Study Guide: A Nanobody Against Thioredoxin

The binder in this exercise covers a patch of thioredoxin, from Roseiconus lacunae, built from loops and the ends of helices. Its centre is greasy, with a tryptophan, a proline and a leucine exposed, and acidic residues sit around it. The patch includes part of the well-known active-site motif, WCGPC. The binder is a nanobody, and both chains are numbered sequentially from their first residue.

Target, thioredoxin: MKEIGESDFQSVVLDSEGVVLVDFWATWCGPCQRQGPVIDELSTEMGKQFVFAKVDIDQHPNLAYEYGIEALPTLMVFKGGKAVEQLVGMHDADQLRKSLESAAAE
Starting nanobody: QVQLQESGGGLVQAGGSLRLSCVASGRVSKLDVSVWFRQAPGKERKFVAAITDGGTDYAESVKGRFTISRDNAKNTVHLQMNSLKPEDTAVYYCHSDDYALFLLYWGKGTQVTVSS

Computed backbone of the complex, before any changes:
């Protein structure tokens, strides 16, 4: 899973034609620490189809502000550079796979 | 849900002072970190000052002129701005983290305009 911030969010997420999952997280967030491994496993399984990235909101607070992140973790699904789904709280691999496949089918 | 509301902005002459307040309303457990940012027209948001239980921190451009403080009983954070300069003109935003609830709180901003 790629670690991204303000300098590469445009190229990795917004300029992508495909589906991107972004994990907004912080080091002080216990549920975030459990969410990361789930996404890392998905990225191994589905990394040829989808892009997986994370944003540390302490290091990149302007991104968290811009996307209205009010709870952690928050996962956002982008397609073609547009946010199409916001998933607040922890999600298991099956839930995330369904969201990614649904976004791809649009 | 917690709402942050800034107040105390306005128009002031260079060399003057303003006191900004940021009040958290709603069900608040603890504001572990509180931060002021500012954004001038056409510019990125920039850090101004932060306060935690461990102390305060300031951007170099405001050290000695601005003081951040908080009143935990009122869930209020203040920014005392002295010796204001035209370069301080911006929208000022407050932000707070609640570590226990994994929540981020964002204010809507208050305009500060410093005339020469």
């Amino acid at each position: 899973m790629k670690e991204i911030g303000e300098s590469d969010f445009q190229s990795v997420v917004l300029d992508s034609e495909g589906v991107v999952l972004v994990d907004f997280w912080a080091t002080w967030c216990g549920p975030c620490q459990r969410q990361g491994p789930v996404i890392d496993e998905l990225s191994t399984e589905m990394g040829k189809q989808f892009v997986f990235a994370k944003v540390d909101i302490d290091q990149h607070p302007n991104l968290a502000y811009e996307y209205g992140i009010e709870a952690l973790p928050t996962l956002m699904v982008f397609k073609g550079g547009k946010a199409v789904e916001q998933l607040v709280g922890m999600h298991d691999a099956d839930q995330l796979r369904k969201s990614l496949e649904s976004a791809a089918a649009e | 849900q917690v709402q942050l509301q800034e107040s105390g902005g306005g128009l002031v002459q260079a060399g003057g002072s303003l006191r900004l307040s940021c009040v958290a309303s709603g069900r608040v457990s603890k504001l572990d970190v509180s931060v002021w940012f500012r954004q001038a027209p056409g510019k990125e948001r920039k850090f101004v000052a932060a306060i935690t239980d461990g102390g305060t921190d300031y951007a170099e451009s405001v050290k000695g002129r601005f003081t951040i403080s908080r009143d935990n009983a009122k869930n209020t954070v203040h920014l005392q701005m002295n010796s204001l300069k035209p370069e301080d003109t911006a929208v000022y935003y407050c932000h707070s983290d609640d570590y226990a609830l994994f929540l981020l709180y964002w204010g809507k901003g208050t305009q500060v305009t410093v005339s020469s």

On the target, the patch comprises E6, W28 to P31, I57, D58, P61, N62, A64, Y65 and I69 to L72. In the starting nanobody, CDR3 does most of the covering. F102 rests against W28, C29, P31 and L72, L104 nestles among W28, I57, I69, E70 and L72, and both pair backbone to backbone with the target, at L72 and E70 respectively. Y99 and D97 lie against W28, D97 also sits near the like-charged D58, and L103 touches A71. From the framework, F37 meets P61, R45 meets Y65 and makes a backbone hydrogen bond to N62, and E44 lies near the like-charged E6. W106 covers P61, A64 and Y65, and its side chain hydrogen-bonds to the backbone of I69.

All structures here are computed, and each effect comes from comparing a prediction model's interface scores, not from an experiment. The parent is always the best design so far.

1. Problem: Round 1 makes two CDR3 mutations, Y to N at position 99 and L to F at position 103. Do they help the parent?
Solution: Together they are predicted to impair binding, so the parent stays. Y99 lies against the target's W28 and L103 against A71, but the model cannot settle where N99 and F103 go. Small, polar asparagine probably covers a tryptophan less well than tyrosine does, though the pair leaves the blame unassigned.

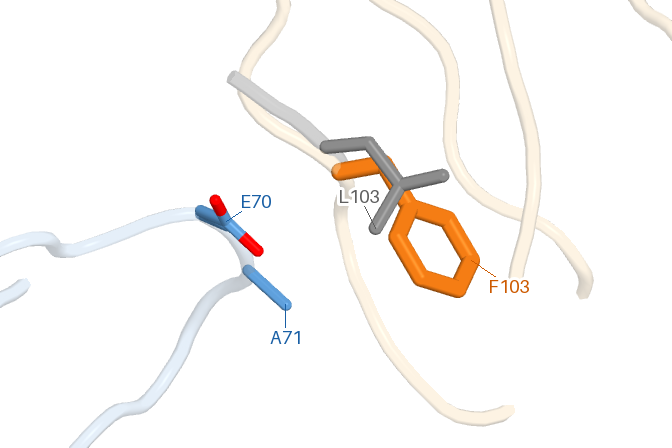
L to F at position 103, near the target's E70 and A71; the old side chain is gray, the new one orange and the target blue. Each close-up shows one of several predicted models, with close polar atoms joined by dashes; the text follows the consensus of the predictions, so the two can differ.

2. Problem: Round 2 combines F to Y at position 102 with L to R at position 103. What happens?
Solution: The pair is predicted to improve binding, and both mutations enter the parent. Y102 keeps every contact of F102, with W28, C29, P31 and L72, plus the backbone pairing to L72. R103 swaps L103's contact with A71 for light touches on W28, E70 and A71. A positive charge near acidic E70 may be favorable, but the two effects are not separated.

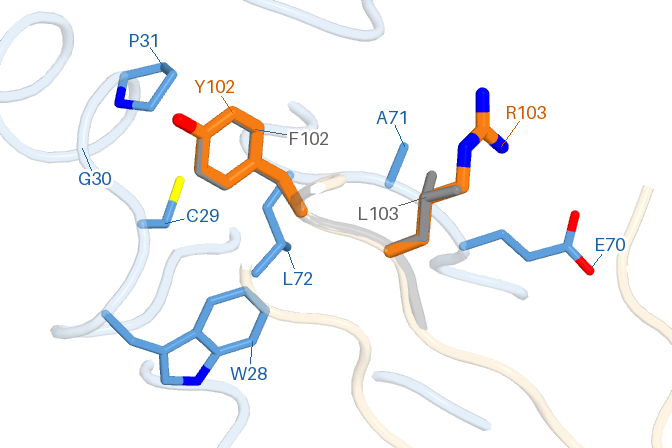
F to Y at position 102 and L to R at position 103, with the target's W28, C29, G30, P31, E70, A71 and L72.

3. Problem: Round 3 tries Y to W at position 102 and L to F at position 104. Is the parent better with them?
Solution: No, the pair is expected to hurt badly, and the parent is kept. Y102 and L104 fill the greasy centre around W28 and L72, and neither replacement gets a trusted placement. Both newcomers are bulkier, so crowding is a plausible cause.

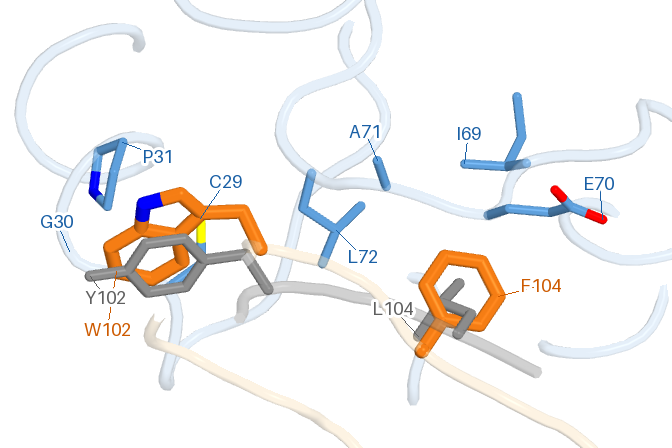
Y to W at position 102 and L to F at position 104, with the target's C29, G30, P31, I69, E70, A71 and L72.

4. Problem: Round 4 makes one mutation, D to R at position 97. What does reversing this charge do?
Solution: It is predicted to be harmless, with next to no change, so the parent stays. D97 lies against W28 with its negative charge near D58. R97 forms a salt bridge with D58 but gives up the contact with W28, and that loss may offset the better charge match.

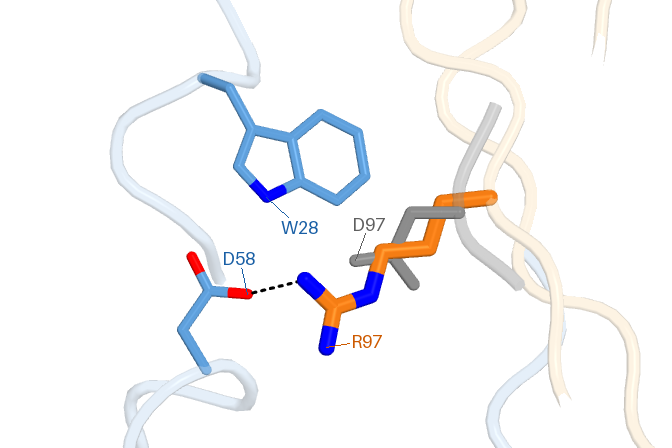
D to R at position 97, with the target's W28 and D58.

5. Problem: Round 5 returns to the same site with D to A at position 97. Can the side chain be trimmed away?
Solution: This mutation is predicted to be very harmful, and the parent is unchanged. D97's contact with W28 has no dependable successor, as the model is unsure where A97 sits. Alanine is probably too small to cover much of the tryptophan, and it has no charge to offer D58.

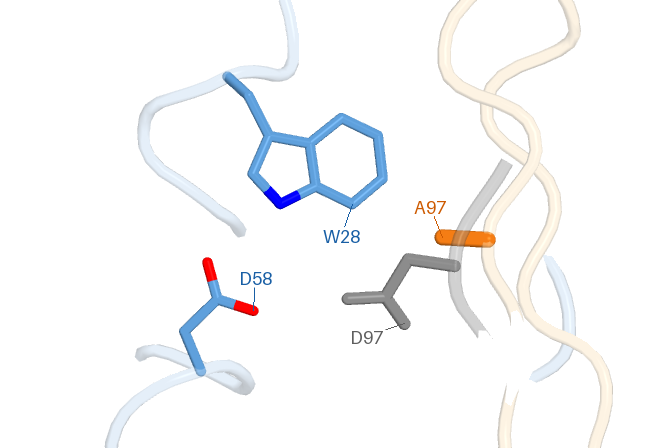
D to A at position 97, with the target's W28 and D58.

6. Problem: Round 6 changes R to I at position 103. Does a greasy side chain serve here?
Solution: It is expected to hurt a great deal, and R103 stays. The arginine touches W28, E70 and A71 only lightly, yet with isoleucine the predicted placement becomes unreliable. Losing a positive charge near E70 is one possible reason.

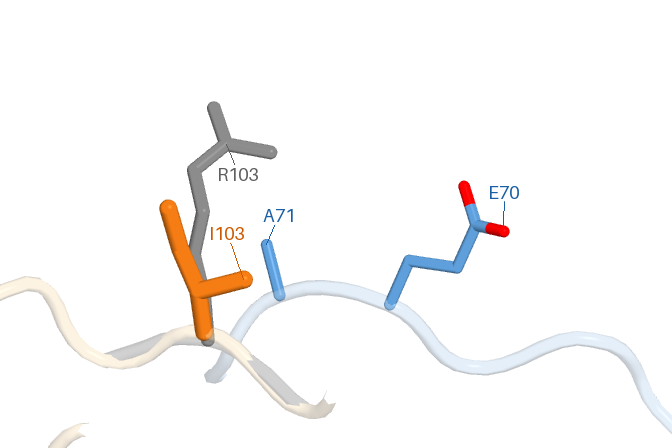
R to I at position 103, with the target's E70 and A71.

7. Problem: Round 7 makes D to K at position 97. How does lysine compare with the parent's aspartate?
Solution: The mutation is predicted to be helpful, and K97 joins the parent. A like-charge neighbor of D58 becomes a salt-bridge partner. Opposite charges suit each other, but R97 made the same bridge without a gain, so the contacts do not explain why lysine does better.

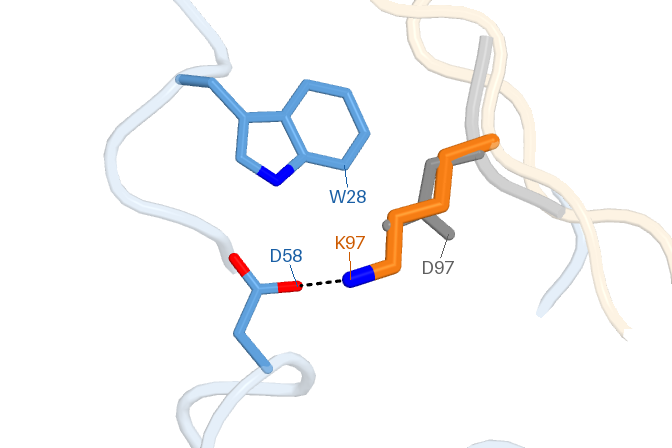
D to K at position 97, with the target's W28 and D58.

8. Problem: Round 8 pairs K to R at position 97 with R to H at position 103. Are these close relatives interchangeable?
Solution: Apparently not: the pair is predicted to impair binding severely, and the parent stands. On paper little changes, since R97 keeps the salt bridge with D58 and H103 keeps the contact with A71. The contacts therefore do not account for the drop, though histidine's weaker positive charge may matter.

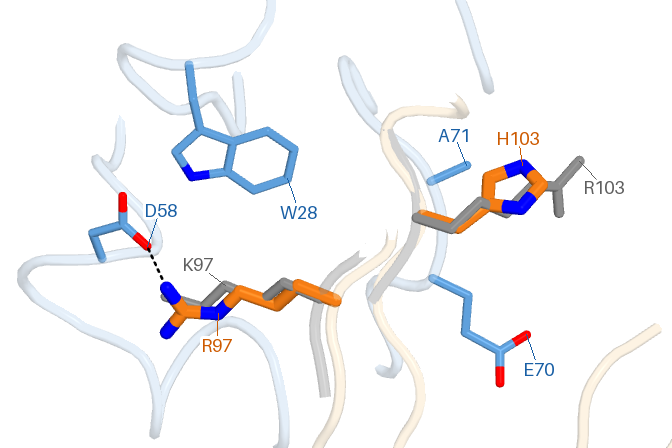
K to R at position 97 and R to H at position 103, with the target's W28, D58, E70 and A71.

9. Problem: Round 9 joins Y to F at position 102 with L to S at position 104. What is the result?
Solution: The parent survives, because this pair is predicted to be very harmful. Y102 covers W28, C29, P31 and L72, while L104 sits among W28, I57, I69 and E70; the model places neither replacement with confidence. Serine is small and polar, a likely poor fit for a greasy site.

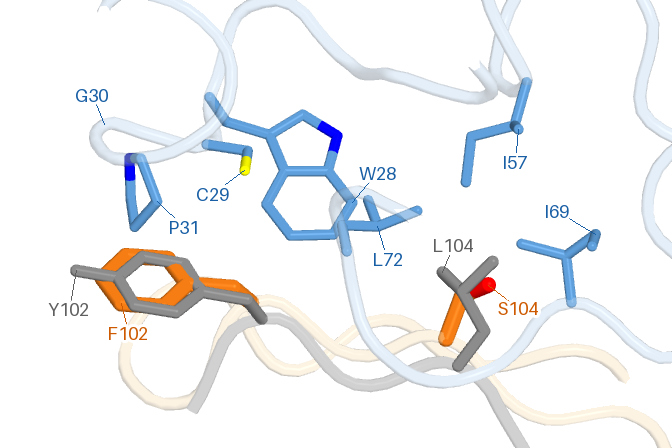
Y to F at position 102 and L to S at position 104, with the target's W28, C29, G30, P31, I57, I69 and L72.

10. Problem: Round 10 repeats Y to F at position 102, now with Y to M at position 99. Does the outcome shift?
Solution: This pair is predicted to make almost no difference, and the parent is retained. M99 still lies against W28, F102 keeps all of Y102's contacts, and L104 gains one with L72. Both replacements are large and greasy enough to cover the same surface, which may be why little changes.

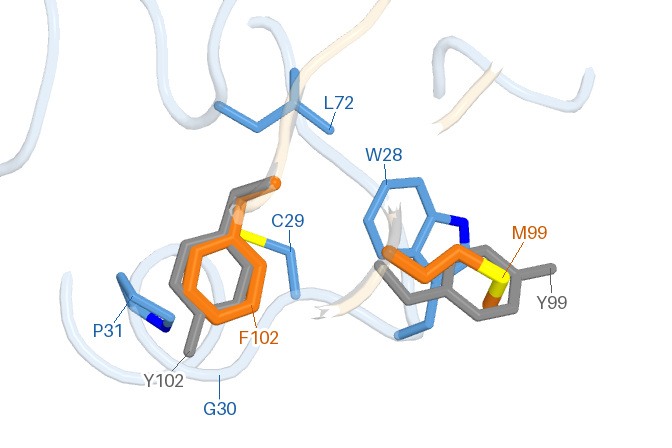
Y to M at position 99 and Y to F at position 102, with the target's W28, C29, G30, P31 and L72.

11. Problem: Round 11 changes K to Y at position 97 and D to P at position 98. Does the loop accept them?
Solution: The pair is expected to hurt badly, so neither is kept. K97 holds a salt bridge with D58, and D98 only grazes W28; the variant yields no reliable placement for either new residue. Tyrosine cannot replace lysine's charge, though proline's rigidity could equally be at fault.

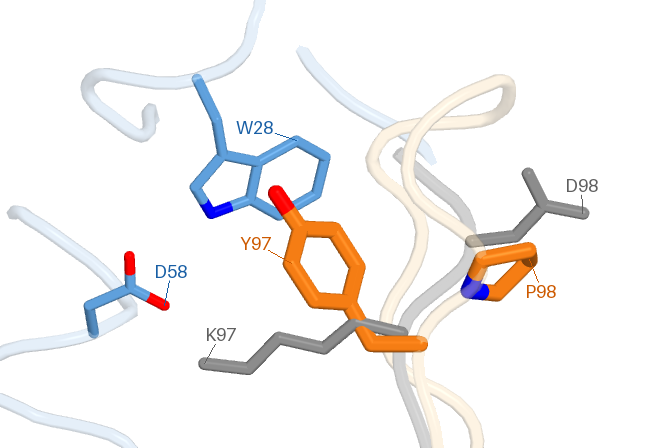
K to Y at position 97 and D to P at position 98, laid onto the earlier design's pose, with the target's W28 and D58.

12. Problem: Round 12 sets R to P at position 103 beside L to K at position 104. Can the parent absorb both?
Solution: It is predicted to lose heavily, and the parent remains. R103 rests on A71, and L104 on W28, I57, I69 and E70, but the new pair's positions cannot be trusted. A charged lysine among greasy neighbors is a likely problem, although the proline is not cleared.

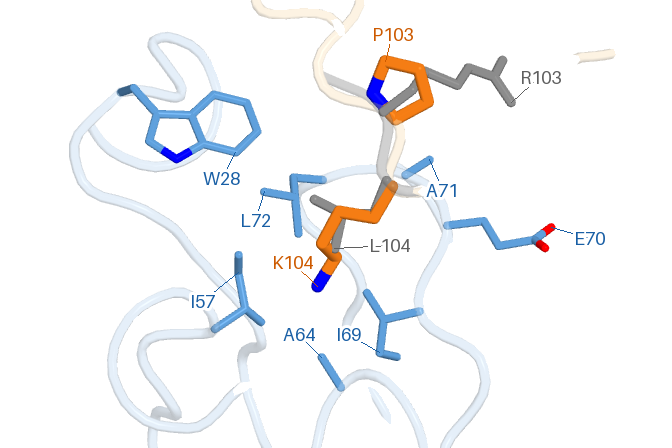
R to P at position 103 and L to K at position 104, laid onto the earlier design's pose, with the target's W28, I57, A64, I69, E70, A71 and L72.

13. Problem: Round 13 makes D to T at position 57, in CDR2, and Y to F at position 99. Is there an effect?
Solution: Yes, the two are predicted to improve binding, and both are carried forward. F99 covers W28 just as Y99 did, and position 57 has no steady target contact before or after. The contacts do not explain the gain or say which mutation earns it.

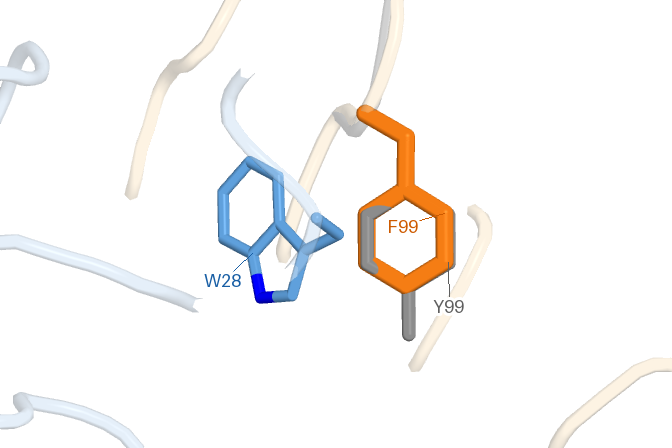
Y to F at position 99, with the target's W28.

14. Problem: Round 14 tries K to I at position 97 and R to K at position 103. What does the parent lose or gain?
Solution: The change is predicted to be very harmful, and the parent holds. I97 still lies against W28 but drops the salt bridge with D58, a likely part of the cost. K103 only brushes E70 and A71, and L104 trades its contact with W28 for one with L72.

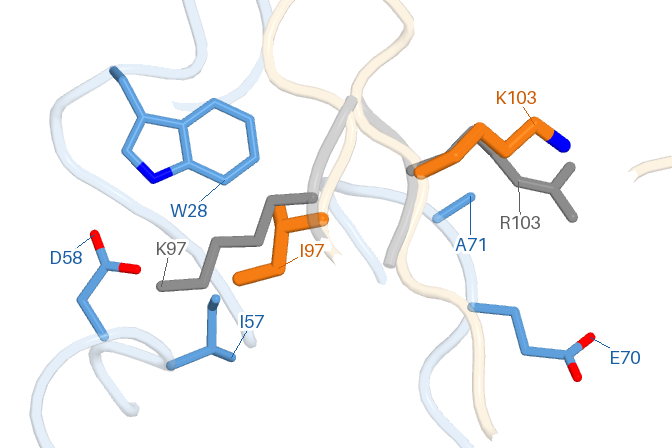
K to I at position 97 and R to K at position 103, with the target's W28, I57, D58, E70 and A71.

15. Problem: Round 15 combines F to R at position 99 with L to I at position 104. Do they suit the site?
Solution: They are predicted to impair binding, so the parent is kept. R99 still covers W28, and I104 retains all of L104's contacts. The visible change is at W106, which gains P61 but loses A64 and its side chain's hydrogen bond to the backbone of I69. That lost bond may contribute.

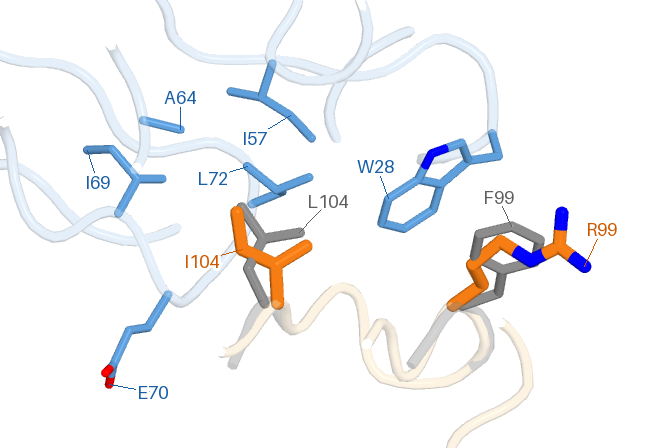
F to R at position 99 and L to I at position 104, with the target's W28, I57, A64, I69, E70 and L72.

16. Problem: Round 16 makes R to Y at position 103. Can an aromatic ring stand in for arginine?
Solution: It is expected to hurt greatly, and R103 is retained. Y103 keeps the contact with A71, and L104 even gains one with L72, so the contact pattern does not reveal the cause. Tyrosine does lack arginine's positive charge near E70, a possible factor.

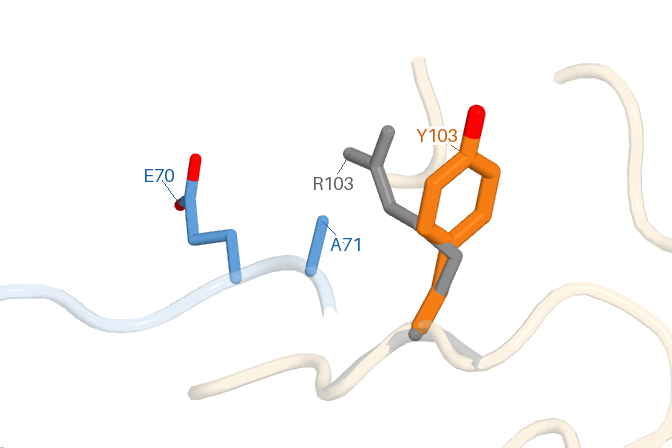
R to Y at position 103, with the target's E70 and A71.

The best design is the parent left by round 13, carrying T57, K97, F99, Y102 and R103. It is predicted to bind far better than the start, with moderate confidence in its interface.

Final nanobody: QVQLQESGGGLVQAGGSLRLSCVASGRVSKLDVSVWFRQAPGKERKFVAAITDGGTTYAESVKGRFTISRDNAKNTVHLQMNSLKPEDTAVYYCHSKDFALYRLYWGKGTQVTVSS

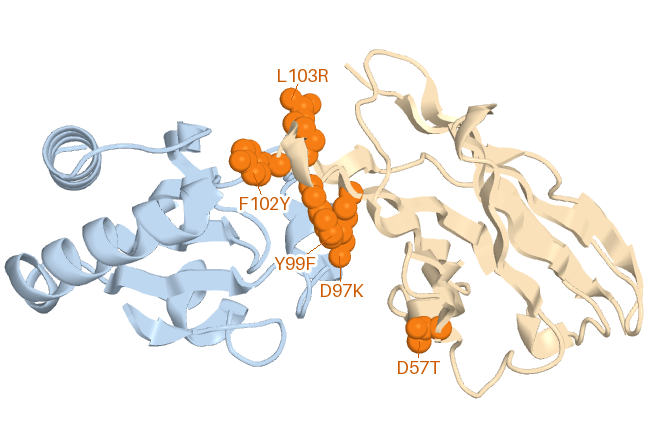
The whole final complex, target pale blue and binder pale orange, with side chains that differ from the start as orange spheres.

What does this target want from a binder? The predictions favor a greasy CDR3 centre with well-placed positive charge. Position 97 wants lysine, which pairs with the target's D58; arginine alone brings no gain over aspartate, and alanine is very harmful. Position 103 favors arginine near E70 and A71: isoleucine and tyrosine each fail alone, while histidine, proline and lysine fail in pairs.

At position 104, leucine fits among W28, I57, I69 and E70. Phenylalanine, serine, lysine and isoleucine all appear in losing pairs, so the case for leucine is suggestive, not isolated. Position 102 accepts tyrosine or phenylalanine against W28, C29, P31 and L72; tryptophan is doubtful. Position 99 needs a side chain that covers W28, where phenylalanine, tyrosine and methionine look suitable and asparagine and arginine look risky. The benefit of T57 remains unresolved.

The framework residues F37, R45 and W106 support the edge of the interface but are never mutated here, nor is E44, whose charge sits near the target's E6. Above all, the predictions advise against removing the charge that faces D58, or judging a mutation by its contacts alone.